The target was the DUF7241 domain-containing protein.

Target sequence: MSDADTARRNGWTVGTRLASDEGRGETIIEITAIGEEHVLAKTISHAGRPAPYGESLWTFVCRDWREVPR

Starting antibody Fv, with VH and VL each numbered sequentially: VH: EVQLVQSGAEVKKPGASVKVSCKASGYTFTKYAISWVRQAPGQRLEWMGYIRPKLGLTKYNEKFTGRVTITRDTSASTAYMELSSLRSEDTAVYYCARIVTTNSDGDGDSMDYWGQGTLVTVSS VL: DIQMTQSPSSLSASVGDRVTITCRASQDVRPFLNWYQQKPGKAPKLLLYYVDFLESGVPSRFSGSGSGTDYTLTISSLQPEDFATYFCQQSNFNGRTFGGGTKVEIK

Predicted complex (target, then binder):
């Protein structure tokens, strides 16, 4: 199952914000594109600090992601 | 609390192979990738590849032309790196390091915990 | 391949000095630029990730800046434990390329 399939199955769309924590504090991303197989997102914040970095590919399978409000 | 403990130093002859182990503890082994990085004397660090332990997926630095194999045993929380067809220029300290992934497949990775290093000496 | 060039290759400094180390990438790597410290005979230690985020337990005298191809590590007031070699590392493209290092020595 691709990352784009994961986003579609969860009802995540462009503009959806997702959060995870890999042990350094919470990272919040915002989906910017959903393709056939891949998802682009930008980083909004990390560990409570703004981190408005540009788009990159995201892989969801290795982390527990939850949808969060904008 | 996170620890990566590597196997001991090795002395090898050219043409042989070496397999270095990296036992992880203090975290859920399958949630983080493990990178292998080496450092020859007086040289910069050189990335060799990584493994994502959950599915055993690997990515390698093409410089090693298929000589490196990275594997894992999830029941033992251990990653392995095997380097074959050894040459004298492969003499280096070999490190395993835990990758913290902030985006897709290794882009934006940093290596937050490192093993103690394993000296591999290849002498003719 | 992304090439990472550090300058200077070495420097001498006194305790209390402000130290600045530069890293240049052959392509834009923002924001996937990390900094590591390495002491002789030891594994590298992560200092900064995402250009300017401090790893847990790293003193606040370490800071990072930069964008595009040019990045800087700054030690605001050098301490005795900071004499080491410092490496930048990019992870934005299909590899992890390290700089050649900057050795910080006691003057």
């Amino acid at each position: 199952m691709s990352d784009a399939d994961t986003a579609r199955r969860n009802g995540w769309t462009v503009g959806t914000r997702l959060a995870s924590d890999e042990g350094r504090g919470e990272t919040i991303i915002e989906i910017t594109a959903i393709g056939e197989e891949h998802v682009l997102a930008k980083t909004i914040s990390h560990a409570g600090r703004p981190a408005p970095y540009g788009e990159s590919l995201w892989t969801f399978v290795c982390r527990d992601w939850r949808e969060v409000p904008r | 609390e996170v620890q990566l403990v590597q196997s001991g130093a090795e002395v090898k002859k050219p043409g042989a192979s070496v397999k270095v182990s990296c036992k992880a503890s203090g975290y859920t082994f399958t949630k983080y990738a493990i990178s292998w990085v080496r450092q020859a004397p007086g040289q910069r660090l050189e990335w060799m590849g990584y493994i994502r332990p959950k599915l055993g997926l690997t990515k390698y630095n093409e410089k090693f032309t298929g000589r490196v194999t990275i594997t894992r045993d999830t029941s033992a929380s251990t990653a392995y790196m095997e380097l074959s067809s050894l040459r004298s220029e492969d003499t280096a300290v070999y490190y395993c390091a835990r990758i913290v992934t902030t985006n897709s497949d290794g882009d934006g990775d940093s290596m937050d915990y490192w093993g103690q290093g394993t000296l591999v000496t290849v002498s003719s | 391949d992304i090439q990472m060039t550090q300058s200077p290759s070495s420097l001498s400094a006194s305790v209390g000095d402000r130290v600045t180390i530069t890293c240049r990438a052959s392509q834009d790597v923002r924001p996937f630029l990390n900094w590591y410290q390495q002491k002789p005979g030891k594994a590298p230690k992560l200092l900064l990730y995402y250009v300017d985020f401090l790893e847990s337990g790293v003193p606040s005298r370490f800071s990072g800046s930069g964008s595009g191809t040019d990045y800087t590590l700054t030690i605001s007031s050098l301490q005795p434990e900071d004499f080491a070699t410092y490496f930048c590392q990019q992870s934005n493209f299909n590899g992890r390329t390290f700089g050649g290092g900057t050795k910080v020595e006691i003057k």

Every structure described here, and every gain, loss or tie, was estimated by computation rather than measured.

The first design put glycine in place of VH Thr102 and ranked about level with the starting antibody, which remained the template, the design on which further replacements were made. This CDR-H3 threonine had only grazed target Glu22 and Trp58. Glycine traded those contacts for a backbone hydrogen bond to target Arg63, apparently an even exchange.

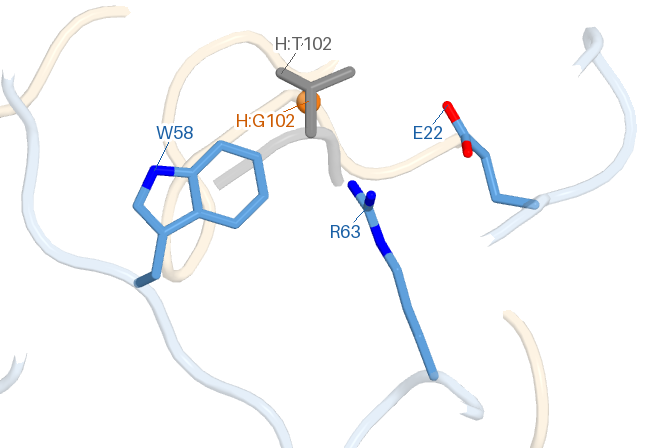
Glycine in place of VH Thr102, with the old side chain gray, the new residue orange, and target Glu22, Trp58 and Arg63 blue. Here and below, any dashes link polar atoms that lie close in one sampled model; a bond that most other predictions lack is treated as absent in the text.

Phenylalanine in place of VL Tyr50, in CDR-L2, also scored about the same and was not kept. A backbone hydrogen bond to target Tyr53 gave way to packing against target His46 and Tyr53, while VL Phe53 lost its own contact with that tyrosine. The binder's hydroxyl seemed dispensable.

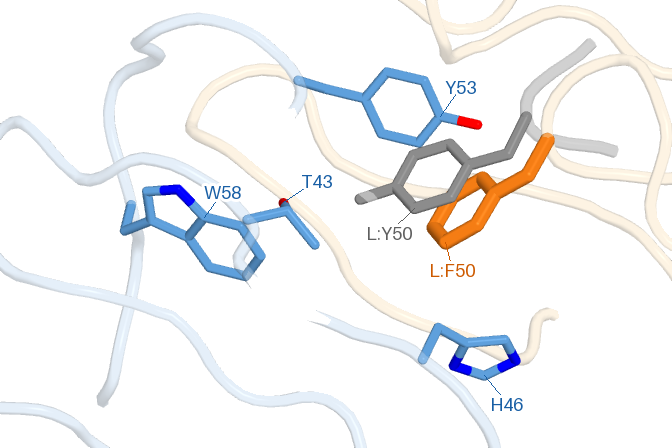
Phenylalanine in place of VL Tyr50, with target His46 and Tyr53.

With arginine in place of VH Asp107, the design ranked higher and became the template. The CDR-H3 aspartate had made no lasting contact, whereas arginine hydrogen-bonded to the backbone of target Glu55. Its longer reach and hydrogen-bond donors probably helped, as might a positive charge near an acidic residue.

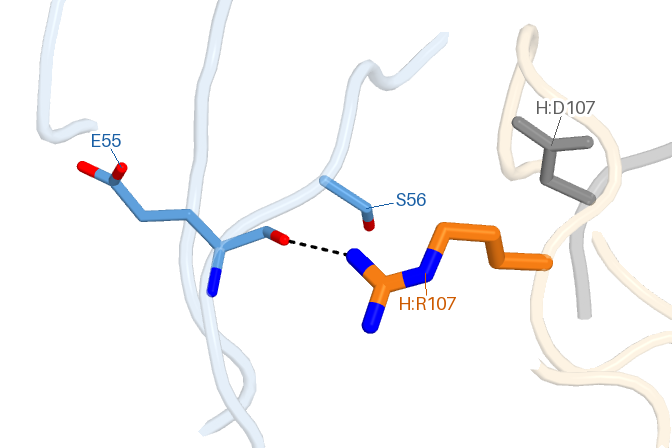
Arginine in place of VH Asp107, with target Glu55 and Ser56.

Proline in place of VL Tyr49 scored below the template. This framework tyrosine had rested against target Arg24 and His46 and hydrogen-bonded to the histidine. Proline offers neither an aromatic ring nor a hydroxyl, but the new binding arrangement was too uncertain to interpret.

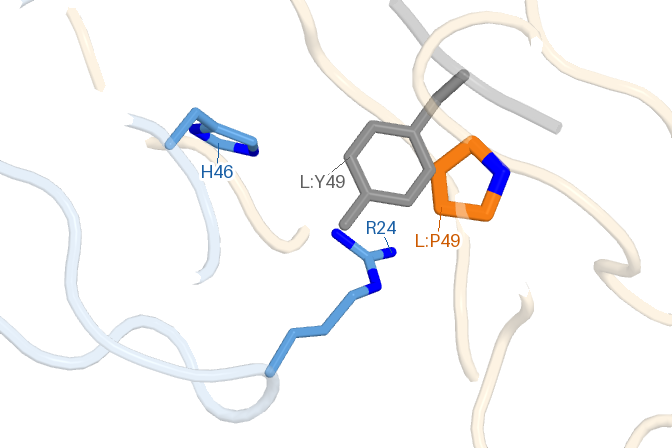
Proline in place of VL Tyr49, with target Arg24 and His46.

A design combining leucine in place of VH Thr102 with glutamate in place of VL Asp52 ranked lower. In this template the threonine hydrogen-bonded to target Glu22 and Thr59 and lay against Glu22, Trp58 and Arg63; leucine merely brushed Thr59. Nearby, VH Asn103 lost contact with target Trp58, and VH Ser104 its backbone bond to target Leu57. The CDR-L2 glutamate preserved the salt bridge to target Arg49, so a disturbed CDR-H3 was a plausible cause, though neither replacement was tested alone.

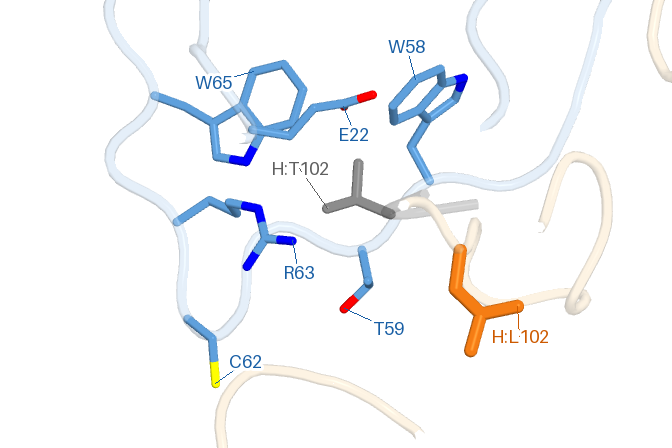
Leucine in place of VH Thr102, with target Glu22, Trp58, Thr59 and Arg63.

Methionine in place of VL Tyr49 scored far below the template. As with proline, no reliable binding arrangement emerged. A flexible hydrophobic chain was apparently no substitute for the tyrosine's flat ring against target Arg24 and His46 and its hydrogen bond to the latter.

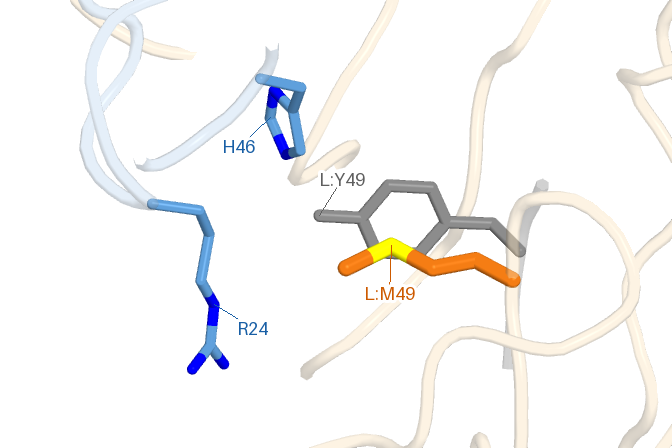
Methionine in place of VL Tyr49, with target Arg24 and His46.

Arginine in place of VH Lys31, together with tyrosine in place of VH Lys54, ranked higher, and both entered the template. In CDR-H1, arginine kept the backbone hydrogen bond to target Arg63 and added packing on Cys62 and Arg63, a hydrogen bond to the Cys62 backbone and a salt bridge with Asp64. These may have outweighed its closeness to the like-charged Arg63. In CDR-H2, tyrosine met target Val61 as lysine had. VH Asn103 and VL Asp52 also gained contacts, and the credit belonged to the pair of replacements.

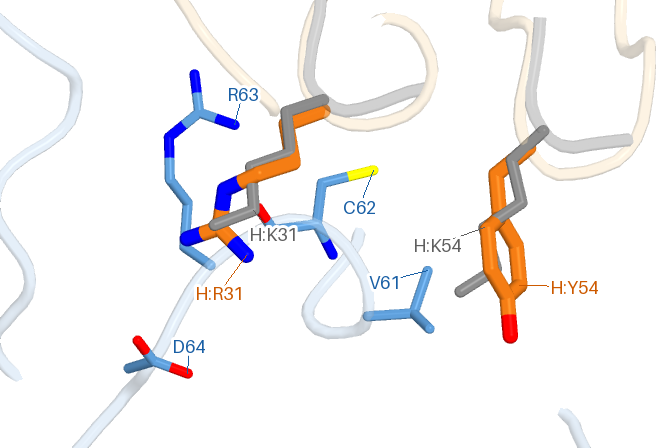
Arginine and tyrosine in place of VH Lys31 and Lys54, with target Val61 through Asp64.

Tyrosine in place of VL Phe53, in CDR-L2, ranked lower. Either ring lay against target His46 and Arg49, so the local contacts did not explain the drop. Farther away, VH Val100 lost its packing on target Glu22, and VH Asn103 on target Ser56.

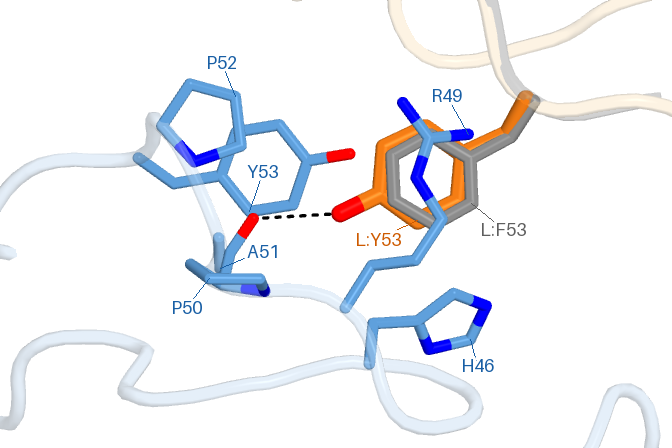
Tyrosine in place of VL Phe53, with target His46 and Arg49.

Tryptophan in place of VH Thr102 roughly tied with the template and was not adopted. The threonine's hydrogen bonds to target Glu22 and Thr59 disappeared, as did its contact with Arg63, but the large ring reached target Thr27, His46 and Trp58. With mixed changes elsewhere, new packing may have offset the lost bonds.

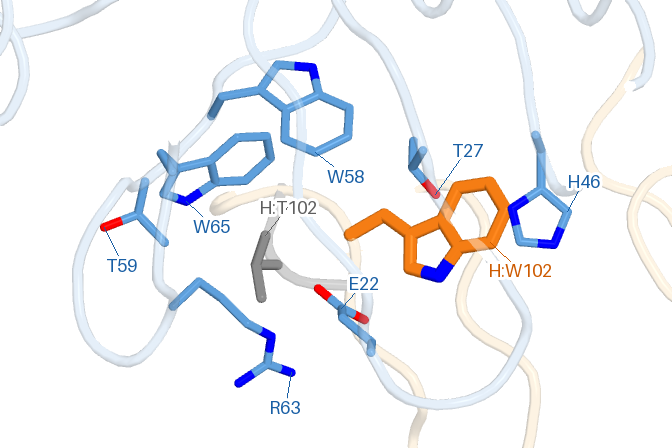
Tryptophan in place of VH Thr102, with target Glu22, Thr27, His46 and Trp58.

With glycine in place of VH Arg107, the design scored below the template. The hydrogen bond to the backbone of target Glu55 vanished, and VH Thr102 and VH Asn103 lost contacts too. This suggested that arginine had contributed something of its own, beyond removing the original aspartate.

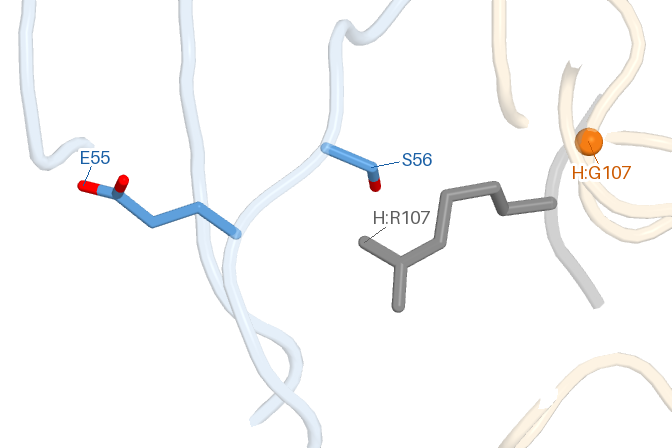
Glycine in place of VH Arg107, with target Glu55 and Ser56.

Threonine in place of VL Phe53 ranked far lower. It hydrogen-bonded to target Arg49 but gave up the ring's packing on His46 and Arg49, and VL Asp52 lost its backbone bond to that arginine. A small polar group seemed unable to stand in for a broad aromatic face.

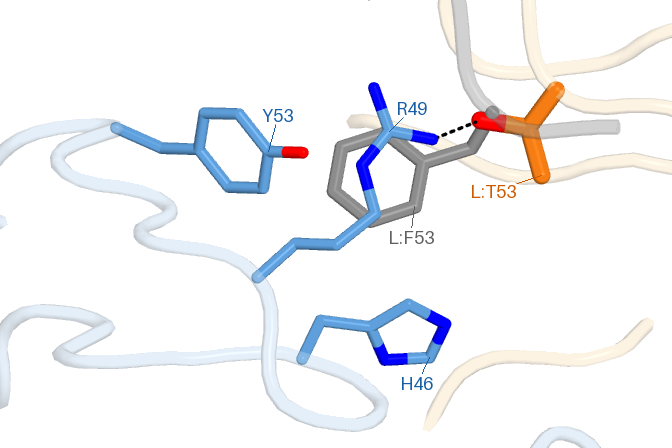
Threonine in place of VL Phe53, with target His46, Arg49 and Tyr53.

Pairing serine in place of VH Asn103 with leucine in place of VL Phe53 gave a design that scored far below the template. The CDR-H3 serine still touched target Trp58 and now hydrogen-bonded to Ser56, while leucine retained target Arg49 but lost His46. VH Tyr32 and VH Arg107 also lost contacts. The missing ring was a likely factor, though not isolated here.

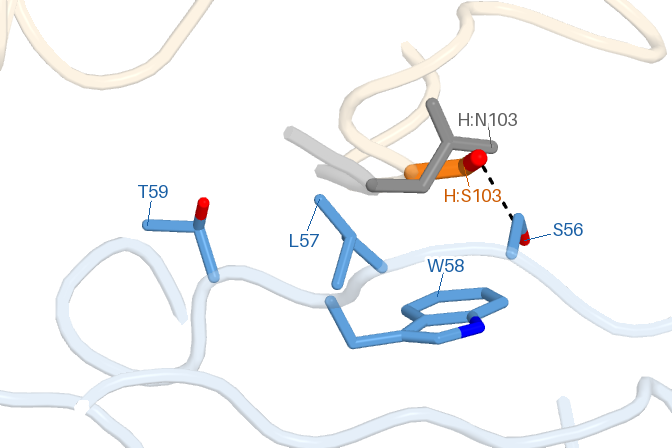
Serine in place of VH Asn103, with target Ser56 and Trp58.

Arginine in place of VH Tyr54, with asparagine in place of VH Asp105, ranked far lower. Packing on target Val61 dwindled to a glancing touch, as did the CDR-H3 aspartate's hydrogen bond to the backbone of target Leu57. VH Val100 and VH Thr102 lost backbone bonds as well. Either replacement could have been responsible.

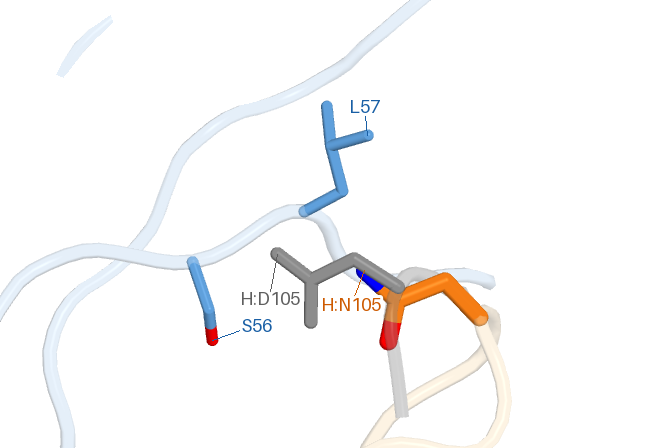
Asparagine in place of VH Asp105, with target Ser56 and Leu57.

Isoleucine in place of VH Ser104 scored above the template and was carried forward. It preserved the main-chain hydrogen bond between CDR-H3 and target Leu57 and added packing against Leu57, Trp58 and Thr59. The larger, nonpolar side chain probably covered hydrophobic surface that serine had left open.

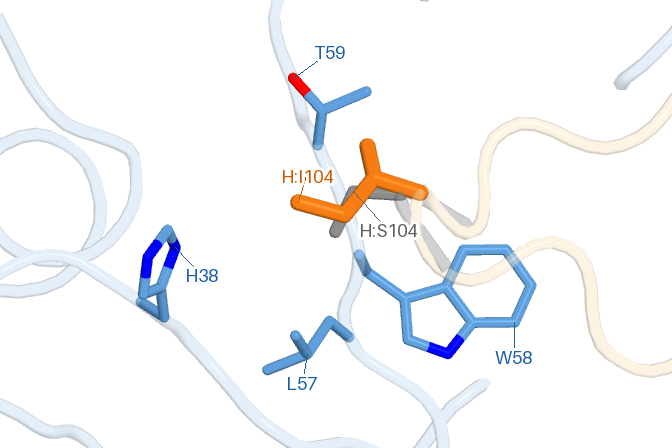
Isoleucine in place of VH Ser104, with target Leu57, Trp58 and Thr59.

A design with threonine in place of VH Tyr32 and leucine in place of VL Phe53 ranked far lower. The CDR-H1 tyrosine had leaned on target Arg63, which threonine scarcely reached, and leucine again missed target His46. A new salt bridge from VH Asp112 to target Arg24 apparently could not compensate for losing both rings.

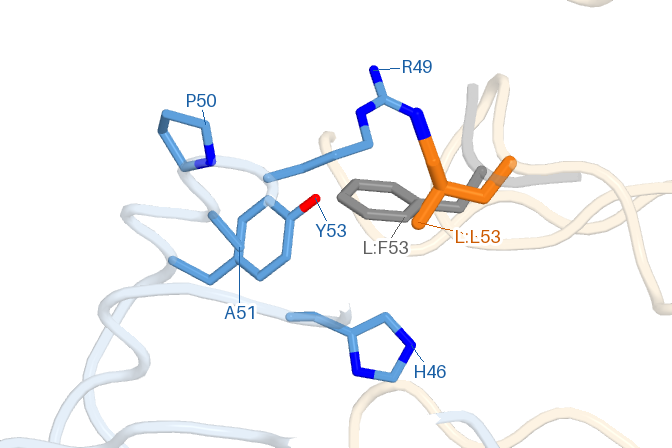
Leucine in place of VL Phe53, with target His46 and Arg49.

Tryptophan in place of VL Asp52 and isoleucine in place of VL Phe53 together scored far below the template. Tryptophan lay against target Arg49 without the aspartate's salt bridge or backbone bond, and isoleucine, unlike the ring it replaced, only skimmed target His46. Losing the charge, the ring or both could have explained the fall.

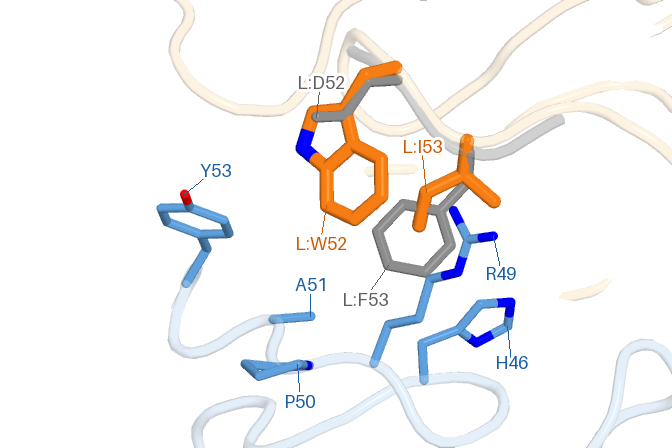
Tryptophan and isoleucine in place of VL Asp52 and Phe53, with target His46 and Arg49.

Isoleucine in place of VH Tyr54, combined with threonine in place of VH Asn103, ranked higher and gave a new template. Each kept its predecessor's target partners: Val61 for isoleucine, Ser56 and Trp58 for threonine. VH Leu55 now also met Val61, although VH Asp105 and VL Phe32 lost contacts. A snugger nonpolar fit around the valine was possible, but the contacts did not settle the cause.

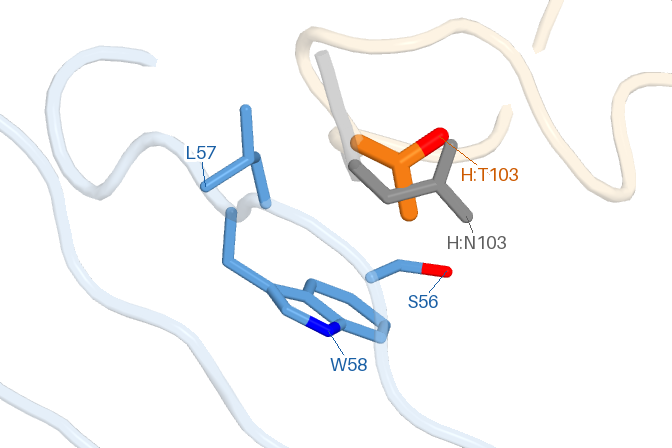
Threonine in place of VH Asn103, with target Ser56, Leu57 and Trp58.

Methionine in place of VH Arg52, with glycine in place of VH Thr102, scored about even, leaving the template unchanged. The CDR-H2 arginine had contacted target Cys62, whereas methionine only grazed Thr59. Glycine kept the main-chain bond to target Thr59 but lost Glu22 and Arg63. VH Arg107 gained a hydrogen bond to target Ser56, yet why the losses cost so little was unclear.

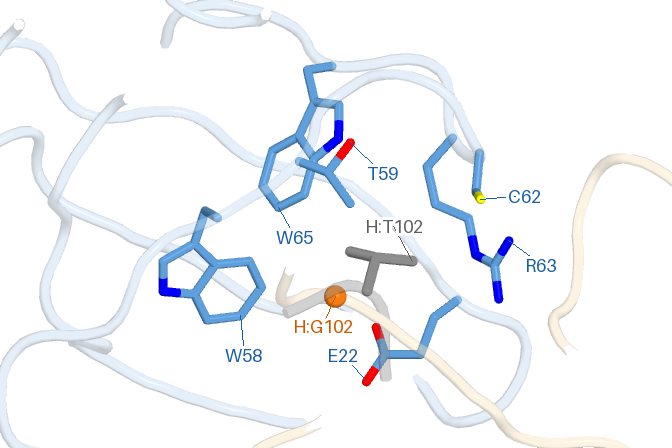
Glycine in place of VH Thr102, with target Glu22, Thr59 and Arg63.

The best design carried Arg31, Ile54, Thr103, Ile104 and Arg107 in VH, with VL unchanged. It ranked far higher than the start, and its interface was predicted with moderate confidence.

Final sequence: VH: EVQLVQSGAEVKKPGASVKVSCKASGYTFTRYAISWVRQAPGQRLEWMGYIRPILGLTKYNEKFTGRVTITRDTSASTAYMELSSLRSEDTAVYYCARIVTTTIDGRGDSMDYWGQGTLVTVSS VL: DIQMTQSPSSLSASVGDRVTITCRASQDVRPFLNWYQQKPGKAPKLLLYYVDFLESGVPSRFSGSGSGTDYTLTISSLQPEDFATYFCQQSNFNGRTFGGGTKVEIK

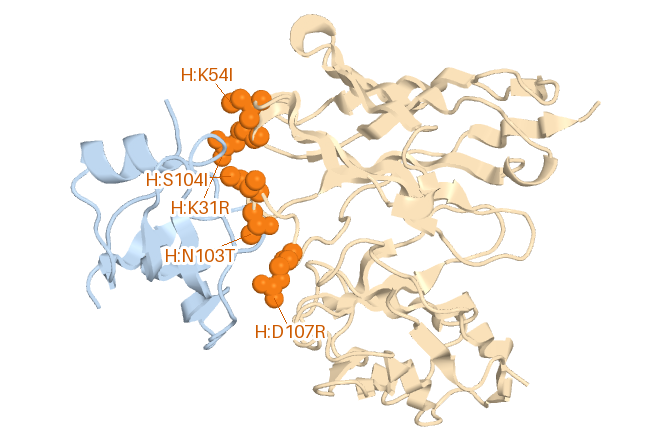
The final complex, with the target pale blue, the binder pale orange and the replaced side chains as orange spheres.

In VL, the predictions favored keeping Tyr49 and Phe53 as aromatic surfaces around target His46, flanked by acidic VL Asp52 and VL Glu55 facing target Arg49 and Arg24. In CDR-H3, they favored following the target loop from Glu55 to Thr59, with backbone hydrogen bonds, a branched nonpolar side chain at VH 104 and a long hydrogen-bond donor at VH 107. VH Arg31 beside target Cys62 and Arg63, VH Ile54 against target Val61, and VH Thr103 against target Ser56 and Trp58 were also favored, though only tested within pairs. VH 102 tolerated glycine or tryptophan without benefit.

What the predictions most consistently disfavored was replacing VL Tyr49 or VL Phe53, where even an added hydroxyl on the phenylalanine ranked lower. Removing the side chain of VH Arg107 was also disfavored. Paired replacements suggested, less firmly, that losing the ring of VH Tyr32 or the charge of VL Asp52 or VH Asp105 was best avoided.